# A nanobody against a BON domain-containing protein

The surface this nanobody covers consists of a strand near the target's N terminus, the loop leading into it and one side of a helix. The target is a BON domain-containing protein from *Thiothrix fructosivorans*, and the sequence used may be just one domain of it. All structures and binding outcomes here are computational estimates, and none has been measured.

Target sequence: MDFFKNESEVMILKGQNHDLNIENRLDRVSLYGSVDITRDQEGLAQALRLKEVVDSMVSALNAEQLSGVLPAKVTPAE

Starting nanobody: QVQLQESGGGLVQAGDSLRLSCAASGRGFSTYAMGWFRQAPGKEREFVAGIDADGYFEHYADFVKGRFTISRDNVKNTVYLQMNSLKPEDTAVYYCAASRRGYLTSISEDYAYWGQGTQVTVSS

Modelled complex:
């Protein structure tokens, strides 16, 4: 995902009954919905996929902080 | 090694729907993450949508804006792209691709196997 560079890029982690949506914005990434991480090998695999997404998001934010363009705080959504 | 063949392209009008299919032959389809890419004339090939090997993780490019849905059938060794609300800007050759990684990727260089492409043309 090209974090914070567009408003409509989305990743979806599919569950049996519900999905977790990971949706890009310019000033935030919205994580919404739900997914069960079951206590089995399937749940471990799903948790690892989610970890990769979060790690990539952290890397994007760290790169902006190092280059001096990361604000301390954005205005809360109204 | 896997071989990929797309089908379902054609000429449609803006607002129409189209379903692309990608049939895989060879071994190991269920171990590949699959992706759809597109290339318009004079432009670089760009990521459209991707799906993990087991179908539990999907990724859609920004321009999709909820109009397209990727899916896969590991019994039929086929991946699909349902395209709704088509626009003239969607005109391109659409490619199916397979990565040796079981994980979703939007980076074209991570895809080892490519189909020949299917033309989608959307008239206004």
């Amino acid at each position: 995902m090209d974090f914070f560079k567009n408003e409509s890029e989305v990743m979806i982690l599919k569950g049996q009954n519900h999905d977790l949506n990971i949706e890009n914005r310019l000033d935030r990434v919205s994580l919404y919905g739900s997914v069960d991480i079951t206590r089995d090998q399937e749940g471990l695999a799903q948790a690892l996929r989610l970890k990769e997404v979060v790690d990539s998001m952290v890397s994007a934010l760290n790169a902006e902080q190092l280059s001096g363009v990361l604000p301390a705080k954005v205005t809360p959504a109204e | 090694q896997v071989q990929l063949q797309e089908s379902g392209g054609g000429l449609v009008q803006a607002g129409d729907s189209l379903r692309l299919s990608c049939a895989a032959s060879g071994r190991g389809f269920s171990t590949y993450a699959m992706g759809w890419f597109r290339q318009a004339p004079g432009k670089e090939r760009e990521f459209v949508a991707g799906i993990d090997a087991d179908g539990y993780f999907e990724h859609y490019a920004d321009f999709v804006k909820g109009r397209f849905t990727i899916s896969r059938d590991n019994v039929k060794n086929t991946v699909y792209l349902q395209m709704n609300s088509l626009k003239p800007e969607d005109t391109a050759v659409y490619y199916c691709a397979a990565s040796r990684r079981g994980y979703l990727t939007s980076i074209s260089e991570d895809y080892a196997y490519w189909g020949q492409g299917t033309q989608v043309t959307v008239s206004s």

Residues are numbered sequentially along each chain, without an antibody numbering scheme.

The binder's CDR2 and the framework after it run alongside the target's strand. Binder residues Tyr56, Glu58 and Tyr60 form backbone hydrogen bonds with target residues Lys14, Ile12 and Val10, respectively, while binder Asp52 and Asp54 form salt bridges with Arg49 on the target's helix. Each design changes one binder residue and is compared with the baseline, the best design up to that point.

## CDR2 across the strand and helix

Glu58Gln is expected to weaken binding greatly. In the baseline, binder Glu58 pairs its backbone with target Ile12 and rests against target Lys14. With glutamine, the complex can no longer be modelled reliably. The amide is similar in size but uncharged, so lost attraction to the lysine is a plausible cause.

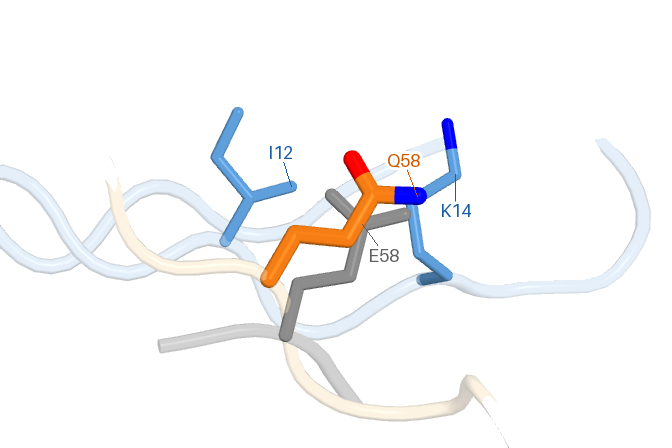
Glu58Gln near Ile12 and Lys14, with the old side chain in gray, the new one in orange and target residues in blue. Each close-up shows one of several predicted models, with close polar atoms joined by dashes; the text counts only contacts that most of the models share.

Phe57Ile presumably makes the nanobody a far poorer binder than the baseline. The CDR2 phenylalanine spans strand and helix, touching target Met11, Ile12, Leu13, Arg49 and Val53, whereas isoleucine reaches only Met11 and Arg49. Binder Glu58 gains a salt bridge with target Lys14, but binder Asp52 loses its bridge to Arg49. The smaller, branched side chain probably underfills this largely hydrophobic site.

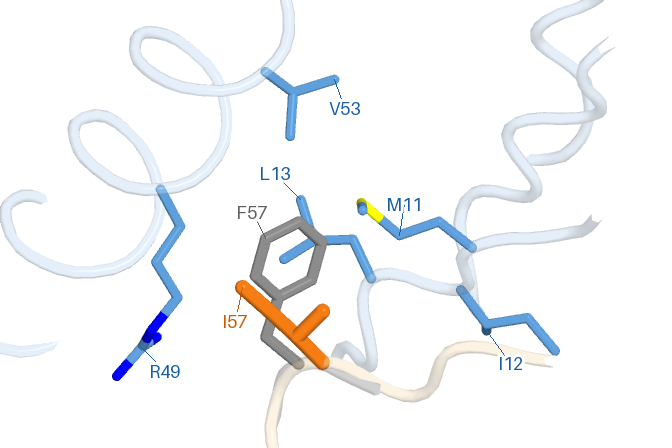
Phe57Ile beside target Met11, Ile12, Leu13, Arg49 and Val53.

Following Asp52Asn, predicted binding is reduced. The binder's aspartate forms a salt bridge with target Arg49, while asparagine makes no lasting contact. Binder His59 also loses its hydrogen bond to target Glu9 and its contact with Met11. Removing a negative charge near the arginine may loosen the whole loop. The starting design remains the baseline.

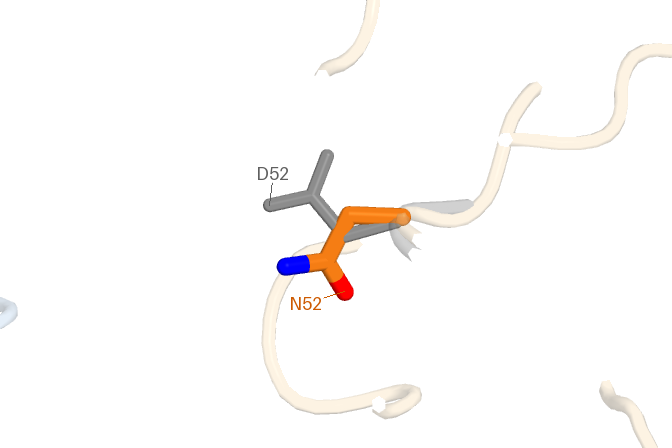
Asp52Asn, with the old binder laid onto the new pose and no target residue close enough to be drawn.

## Position 56 at the end of the strand

Introduced into the baseline, Tyr56Arg boosts predicted binding. The binder's tyrosine hydrogen-bonds through its backbone to target Lys14 and leans on Glu42 in the helix. Arginine keeps these interactions and adds a salt bridge with Glu42. A long, positive side chain thus complements an acid the ring merely touched, which likely explains the gain. This design becomes the baseline.

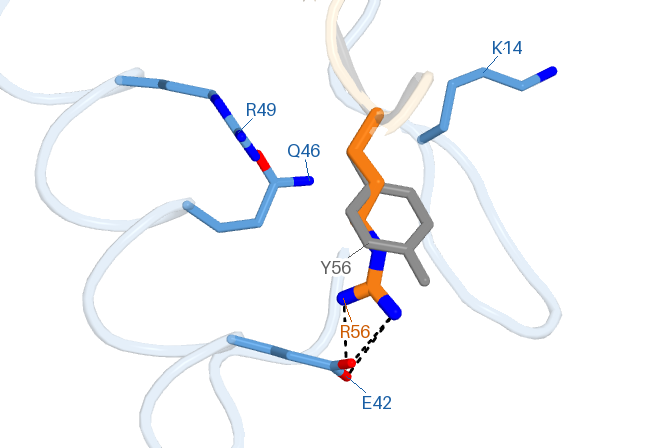
Tyr56Arg among target Lys14, Glu42, Gln46 and Arg49.

After Arg56His, the modelled complex shows severely impaired binding. Histidine keeps the backbone bond to target Lys14 but leaves Glu42 and hydrogen-bonds to target Arg49 instead. Binder Asp52 and Asp54 both lose their salt bridges to that arginine. The shorter, mostly neutral ring appears to give up one favorable charge pairing while disturbing others.

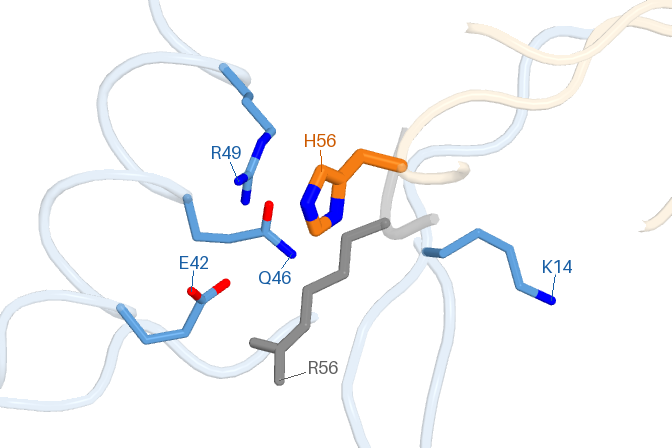
Arg56His among target Lys14, Glu42, Gln46 and Arg49.

## The CDR3 edge

Tyr103Phe is predicted to weaken binding sharply. Tyr103, in the binder's CDR3, only grazes the target's Glu52, and phenylalanine has no persistent contact. Elsewhere, binder His59 gains a contact with target Met1. These small differences do not explain so large a loss from removing a hydroxyl group.

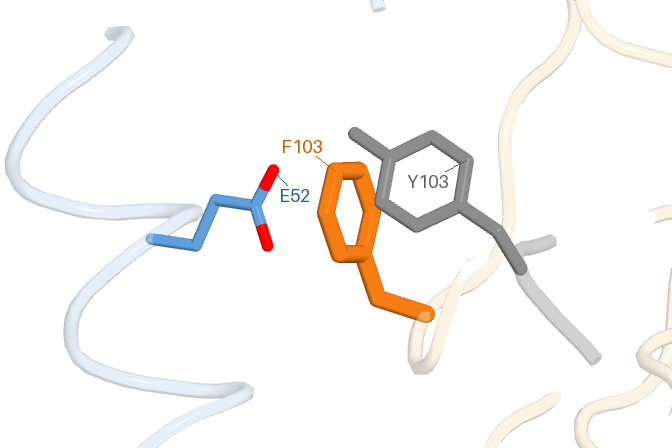
Tyr103Phe near the target's Glu52.

With Tyr103Lys, the binder is presumably about on par with the baseline. Lysine could in principle pair with the target's Glu52, which the tyrosine brushes, but it settles into no such contact. Neither the ring nor the hydroxyl therefore seems indispensable. The baseline keeps Tyr103.

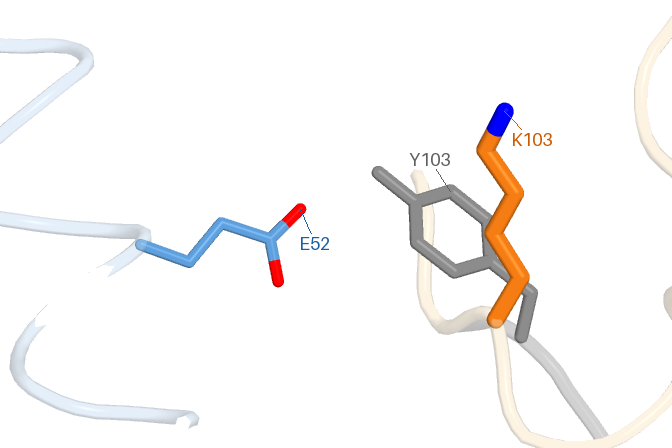
Tyr103Lys near the target's Glu52.

## Side chains along the paired strands

Following Phe57Val, predicted binding is greatly reduced. In the current baseline, binder Phe57 lies against target Met11, Leu13, Arg49 and Val53, but the valine design yields no dependable binding arrangement. As with isoleucine, hydrophobicity alone seems insufficient without the reach and flat face of the ring.

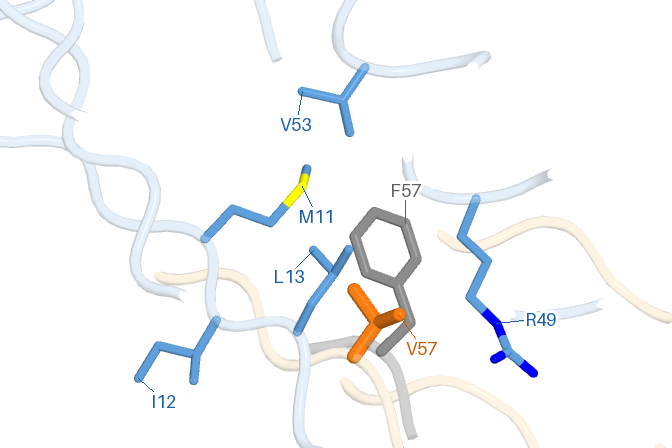
Phe57Val beside target Met11, Ile12, Leu13, Arg49 and Val53.

Placed in the baseline, His59Arg strongly impairs modelled binding. His59, in the binder's CDR2, hydrogen-bonds to target Glu9 and nestles against Glu9 and Met11. Arginine might seem a natural partner for the glutamate, yet the position of the binder becomes uncertain. The site may need a compact hydrogen-bonding ring more than a positive charge.

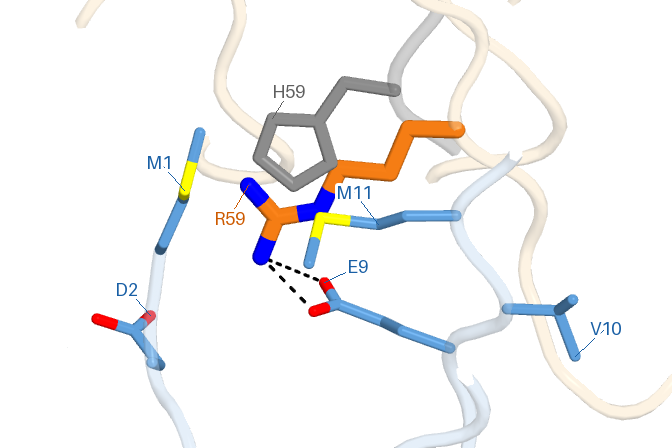
His59Arg near target Met1, Glu9, Val10 and Met11.

With Arg56Ser, the complex shows much weaker predicted binding. No trustworthy structure emerges to replace the one in which binder Arg56 pairs with target Glu42. Serine could still supply the backbone bond to target Lys14, but it is uncharged and probably too short to engage the acid.

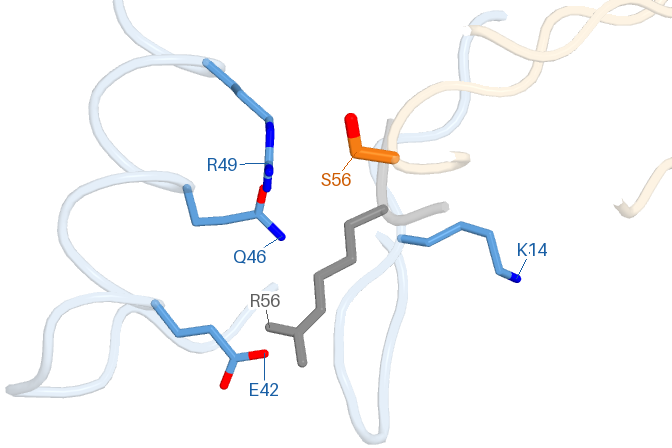
Arg56Ser among target Lys14, Glu42, Gln46 and Arg49.

## Returning to CDR3

The expectation for Tyr103Trp is a large loss of binding. The binder's tyrosine has only a glancing contact with the target's Glu52, yet tryptophan leaves the docking unresolved. Bulk alone cannot account for this position, since the smaller phenylalanine also fares badly. Tolerance of lysine hints at a preference for a polar tip, but the contacts offer no explanation.

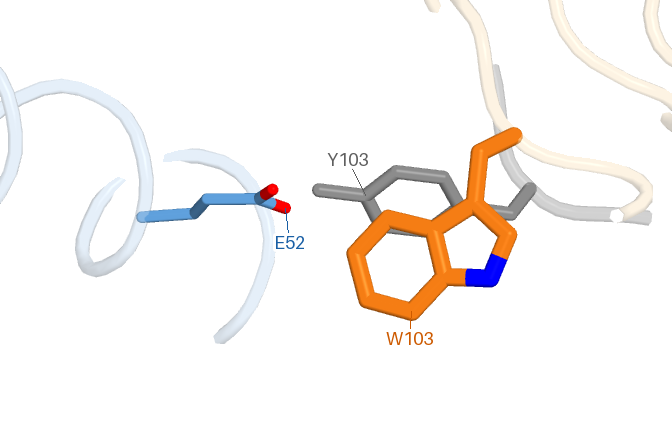
Tyr103Trp near the target's Glu52.

## The middle of the CDR2 interface

Phe57Tyr presumably leaves the binder far inferior to the baseline. The phenylalanine sits among target Met11, Leu13, Val53 and Arg49, and adding a hydroxyl leaves no credible model of the complex. That polar group may be crowded, or buried without a hydrogen-bond partner. Together with the smaller replacements, this suggests a closely fitted site.

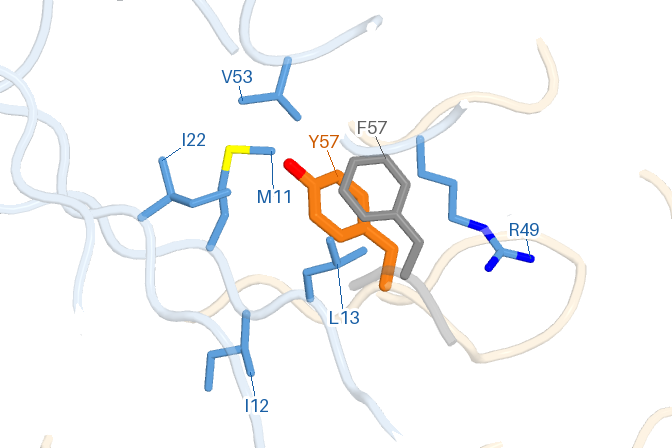
Phe57Tyr beside target Met11, Leu13, Ile22, Arg49 and Val53.

After His59Asp, computed binding falls steeply. Binder His59 hydrogen-bonds to target Glu9 and touches Met11, whereas the aspartate design has no well-defined bound position. An acid would probably repel Glu9 and cover the methionine poorly. Since arginine also loses, histidine's shape and hydrogen bonding likely matter beyond charge.

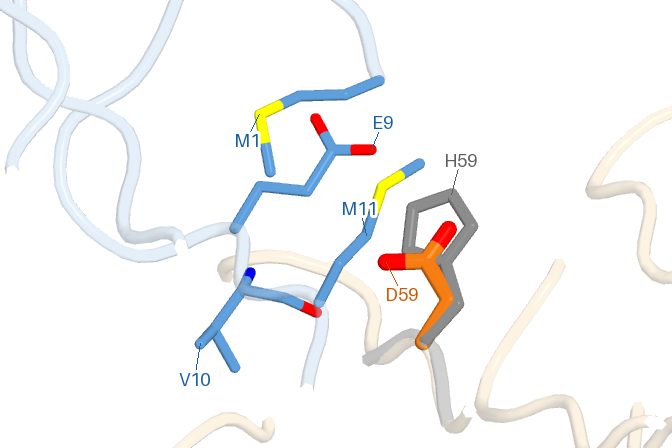
His59Asp laid onto the earlier design's pose, near target Met1, Glu9, Val10 and Met11.

Substituted into the baseline, Arg56Val badly impairs predicted binding. The binder's arginine forms a salt bridge with target Glu42, and with valine no convincing complex is found. Valine generally suits strands, but that tendency apparently cannot replace the arginine's length and charge.

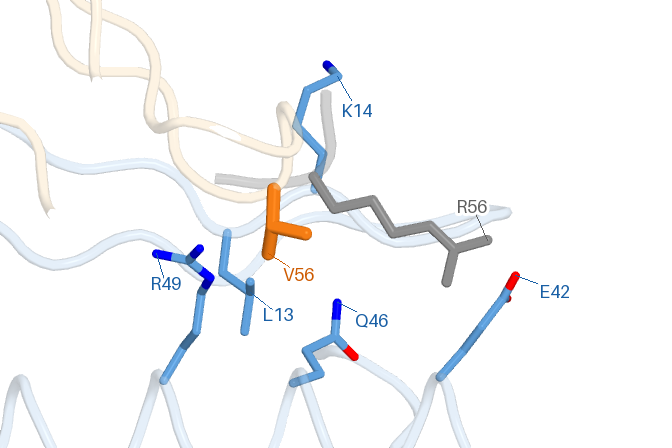
Arg56Val among target Leu13, Lys14, Glu42, Gln46 and Arg49.

## Around the helix and Lys14

Following Asp52Glu, the complex shows improved predicted binding. The binder's aspartate forms a salt bridge with target Arg49, while the longer glutamate lies against that arginine without one. The contacts do not readily explain the gain. Glutamate does retain the negative charge that asparagine removed, so a nearby acid may help even without a direct bridge. This design becomes the baseline, carrying both Arg56 and Glu52.

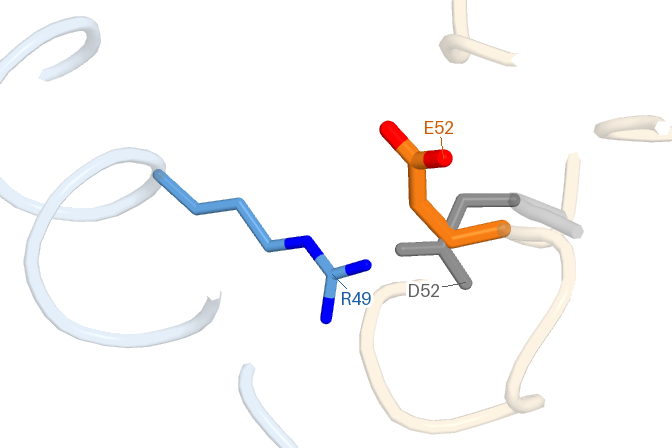
Asp52Glu beside target Arg49.

On this new baseline, Phe57Tyr is again expected to weaken binding greatly. Binder Phe57 now contacts target Met11, Ile12, Leu13 and Arg49, and the tyrosine version once more cannot be placed with confidence. The change at position 52 evidently does not make the hydroxyl acceptable.

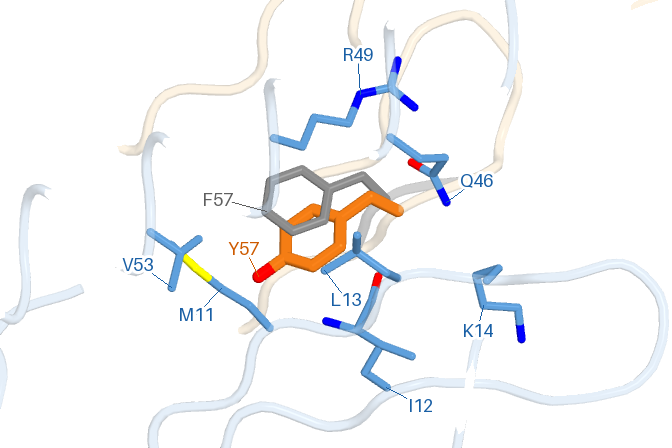
Phe57Tyr laid onto the earlier design's pose, near target Met11, Ile12, Leu13, Arg49 and Val53.

Arg56Leu presumably makes the nanobody a much weaker binder than the baseline. Here binder Arg56 has its salt bridge with target Glu42, lies against Gln46, and makes hydrogen bonds involving the backbone with Lys14 and Gln46. Leucine preserves those hydrogen bonds and touches Lys14 and Glu42, but loses the salt bridge and the packing against Gln46. Since the backbone bonds survive, this comparison points particularly clearly to the long, charged side chain as the likely source of arginine's advantage.

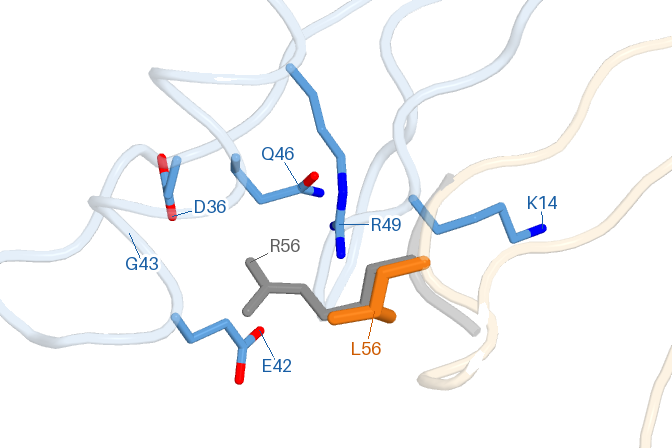
Arg56Leu among target Lys14, Glu42, Gly43, Gln46 and Arg49.

Following Asp54Gln, predicted binding is drastically reduced. Asp54, in the binder's CDR2, supplies the remaining salt bridge to target Arg49, and glutamine leaves the bound arrangement in doubt. Loss of charge is the likeliest cause, although the side chain also grows longer and the two effects are not separated.

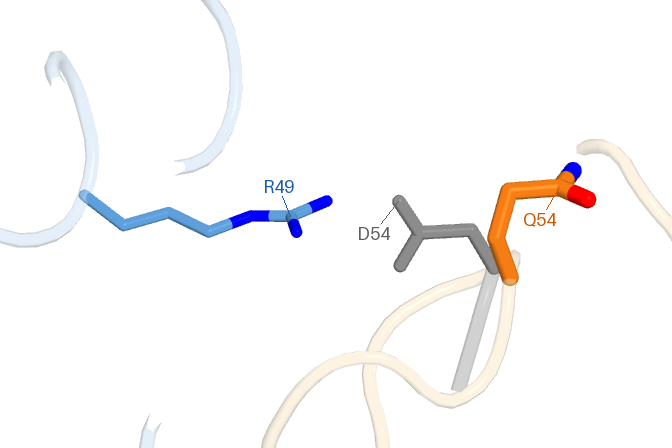
Asp54Gln laid onto the earlier design's pose, beside target Arg49.

Brought into the baseline, Glu58Phe severely impairs computed binding. Binder Glu58 now forms a salt bridge with target Lys14 as well as its backbone bond to Ile12. Phenylalanine gives no reliable structure of the complex. An aromatic ring and the earlier amide both fare poorly, which suggests that the lysine calls for a negative partner.

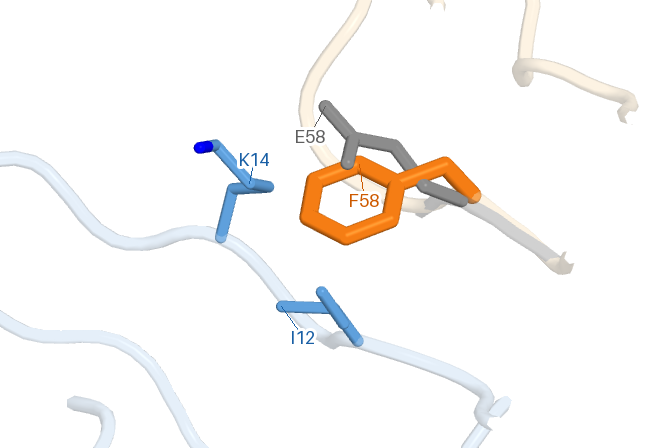
Glu58Phe laid onto the earlier design's pose, near target Ile12 and Lys14.

## What the target asks of a binder

The best design carries Asp52Glu/Tyr56Arg. It is predicted to bind far better than the starting nanobody, and its interface is modelled with confidence.

Final nanobody: QVQLQESGGGLVQAGDSLRLSCAASGRGFSTYAMGWFRQAPGKEREFVAGIEADGRFEHYADFVKGRFTISRDNVKNTVYLQMNSLKPEDTAVYYCAASRRGYLTSISEDYAYWGQGTQVTVSS

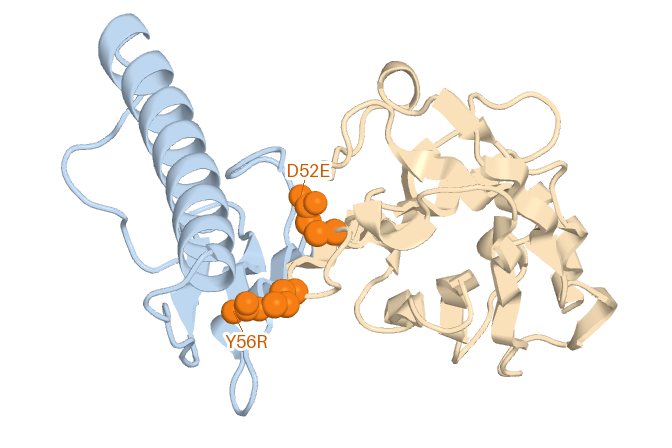
The whole final complex, with the target in pale blue, the binder in pale orange and the side chains changed from the start as orange spheres.

The predictions favor a binder that pairs its backbone with the target's strand, through positions 56, 58 and 60, and matches the surrounding charges. Binder position 56 does best with arginine, reaching target Glu42 and Gln46. Position 58 favors glutamate opposite target Lys14. Target Arg49 is best met by aspartate at 54 and glutamate at 52.

Shape appears equally important. Position 57 favors phenylalanine against target Met11, Ile12, Leu13 and Arg49, and position 59 favors histidine against Glu9 and Met11. Framework residues Asp62 and Lys65 extend the interface to the target's loop around Ser8, although neither they nor Tyr60 are varied here.

The predictions argue against neutralizing the CDR2 acids, placing shorter uncharged residues at 56, shrinking or hydroxylating Phe57, and putting arginine or aspartate at 59. At position 103, they accept tyrosine or lysine but disfavor phenylalanine and tryptophan, even though this residue lies at the very edge of the interface.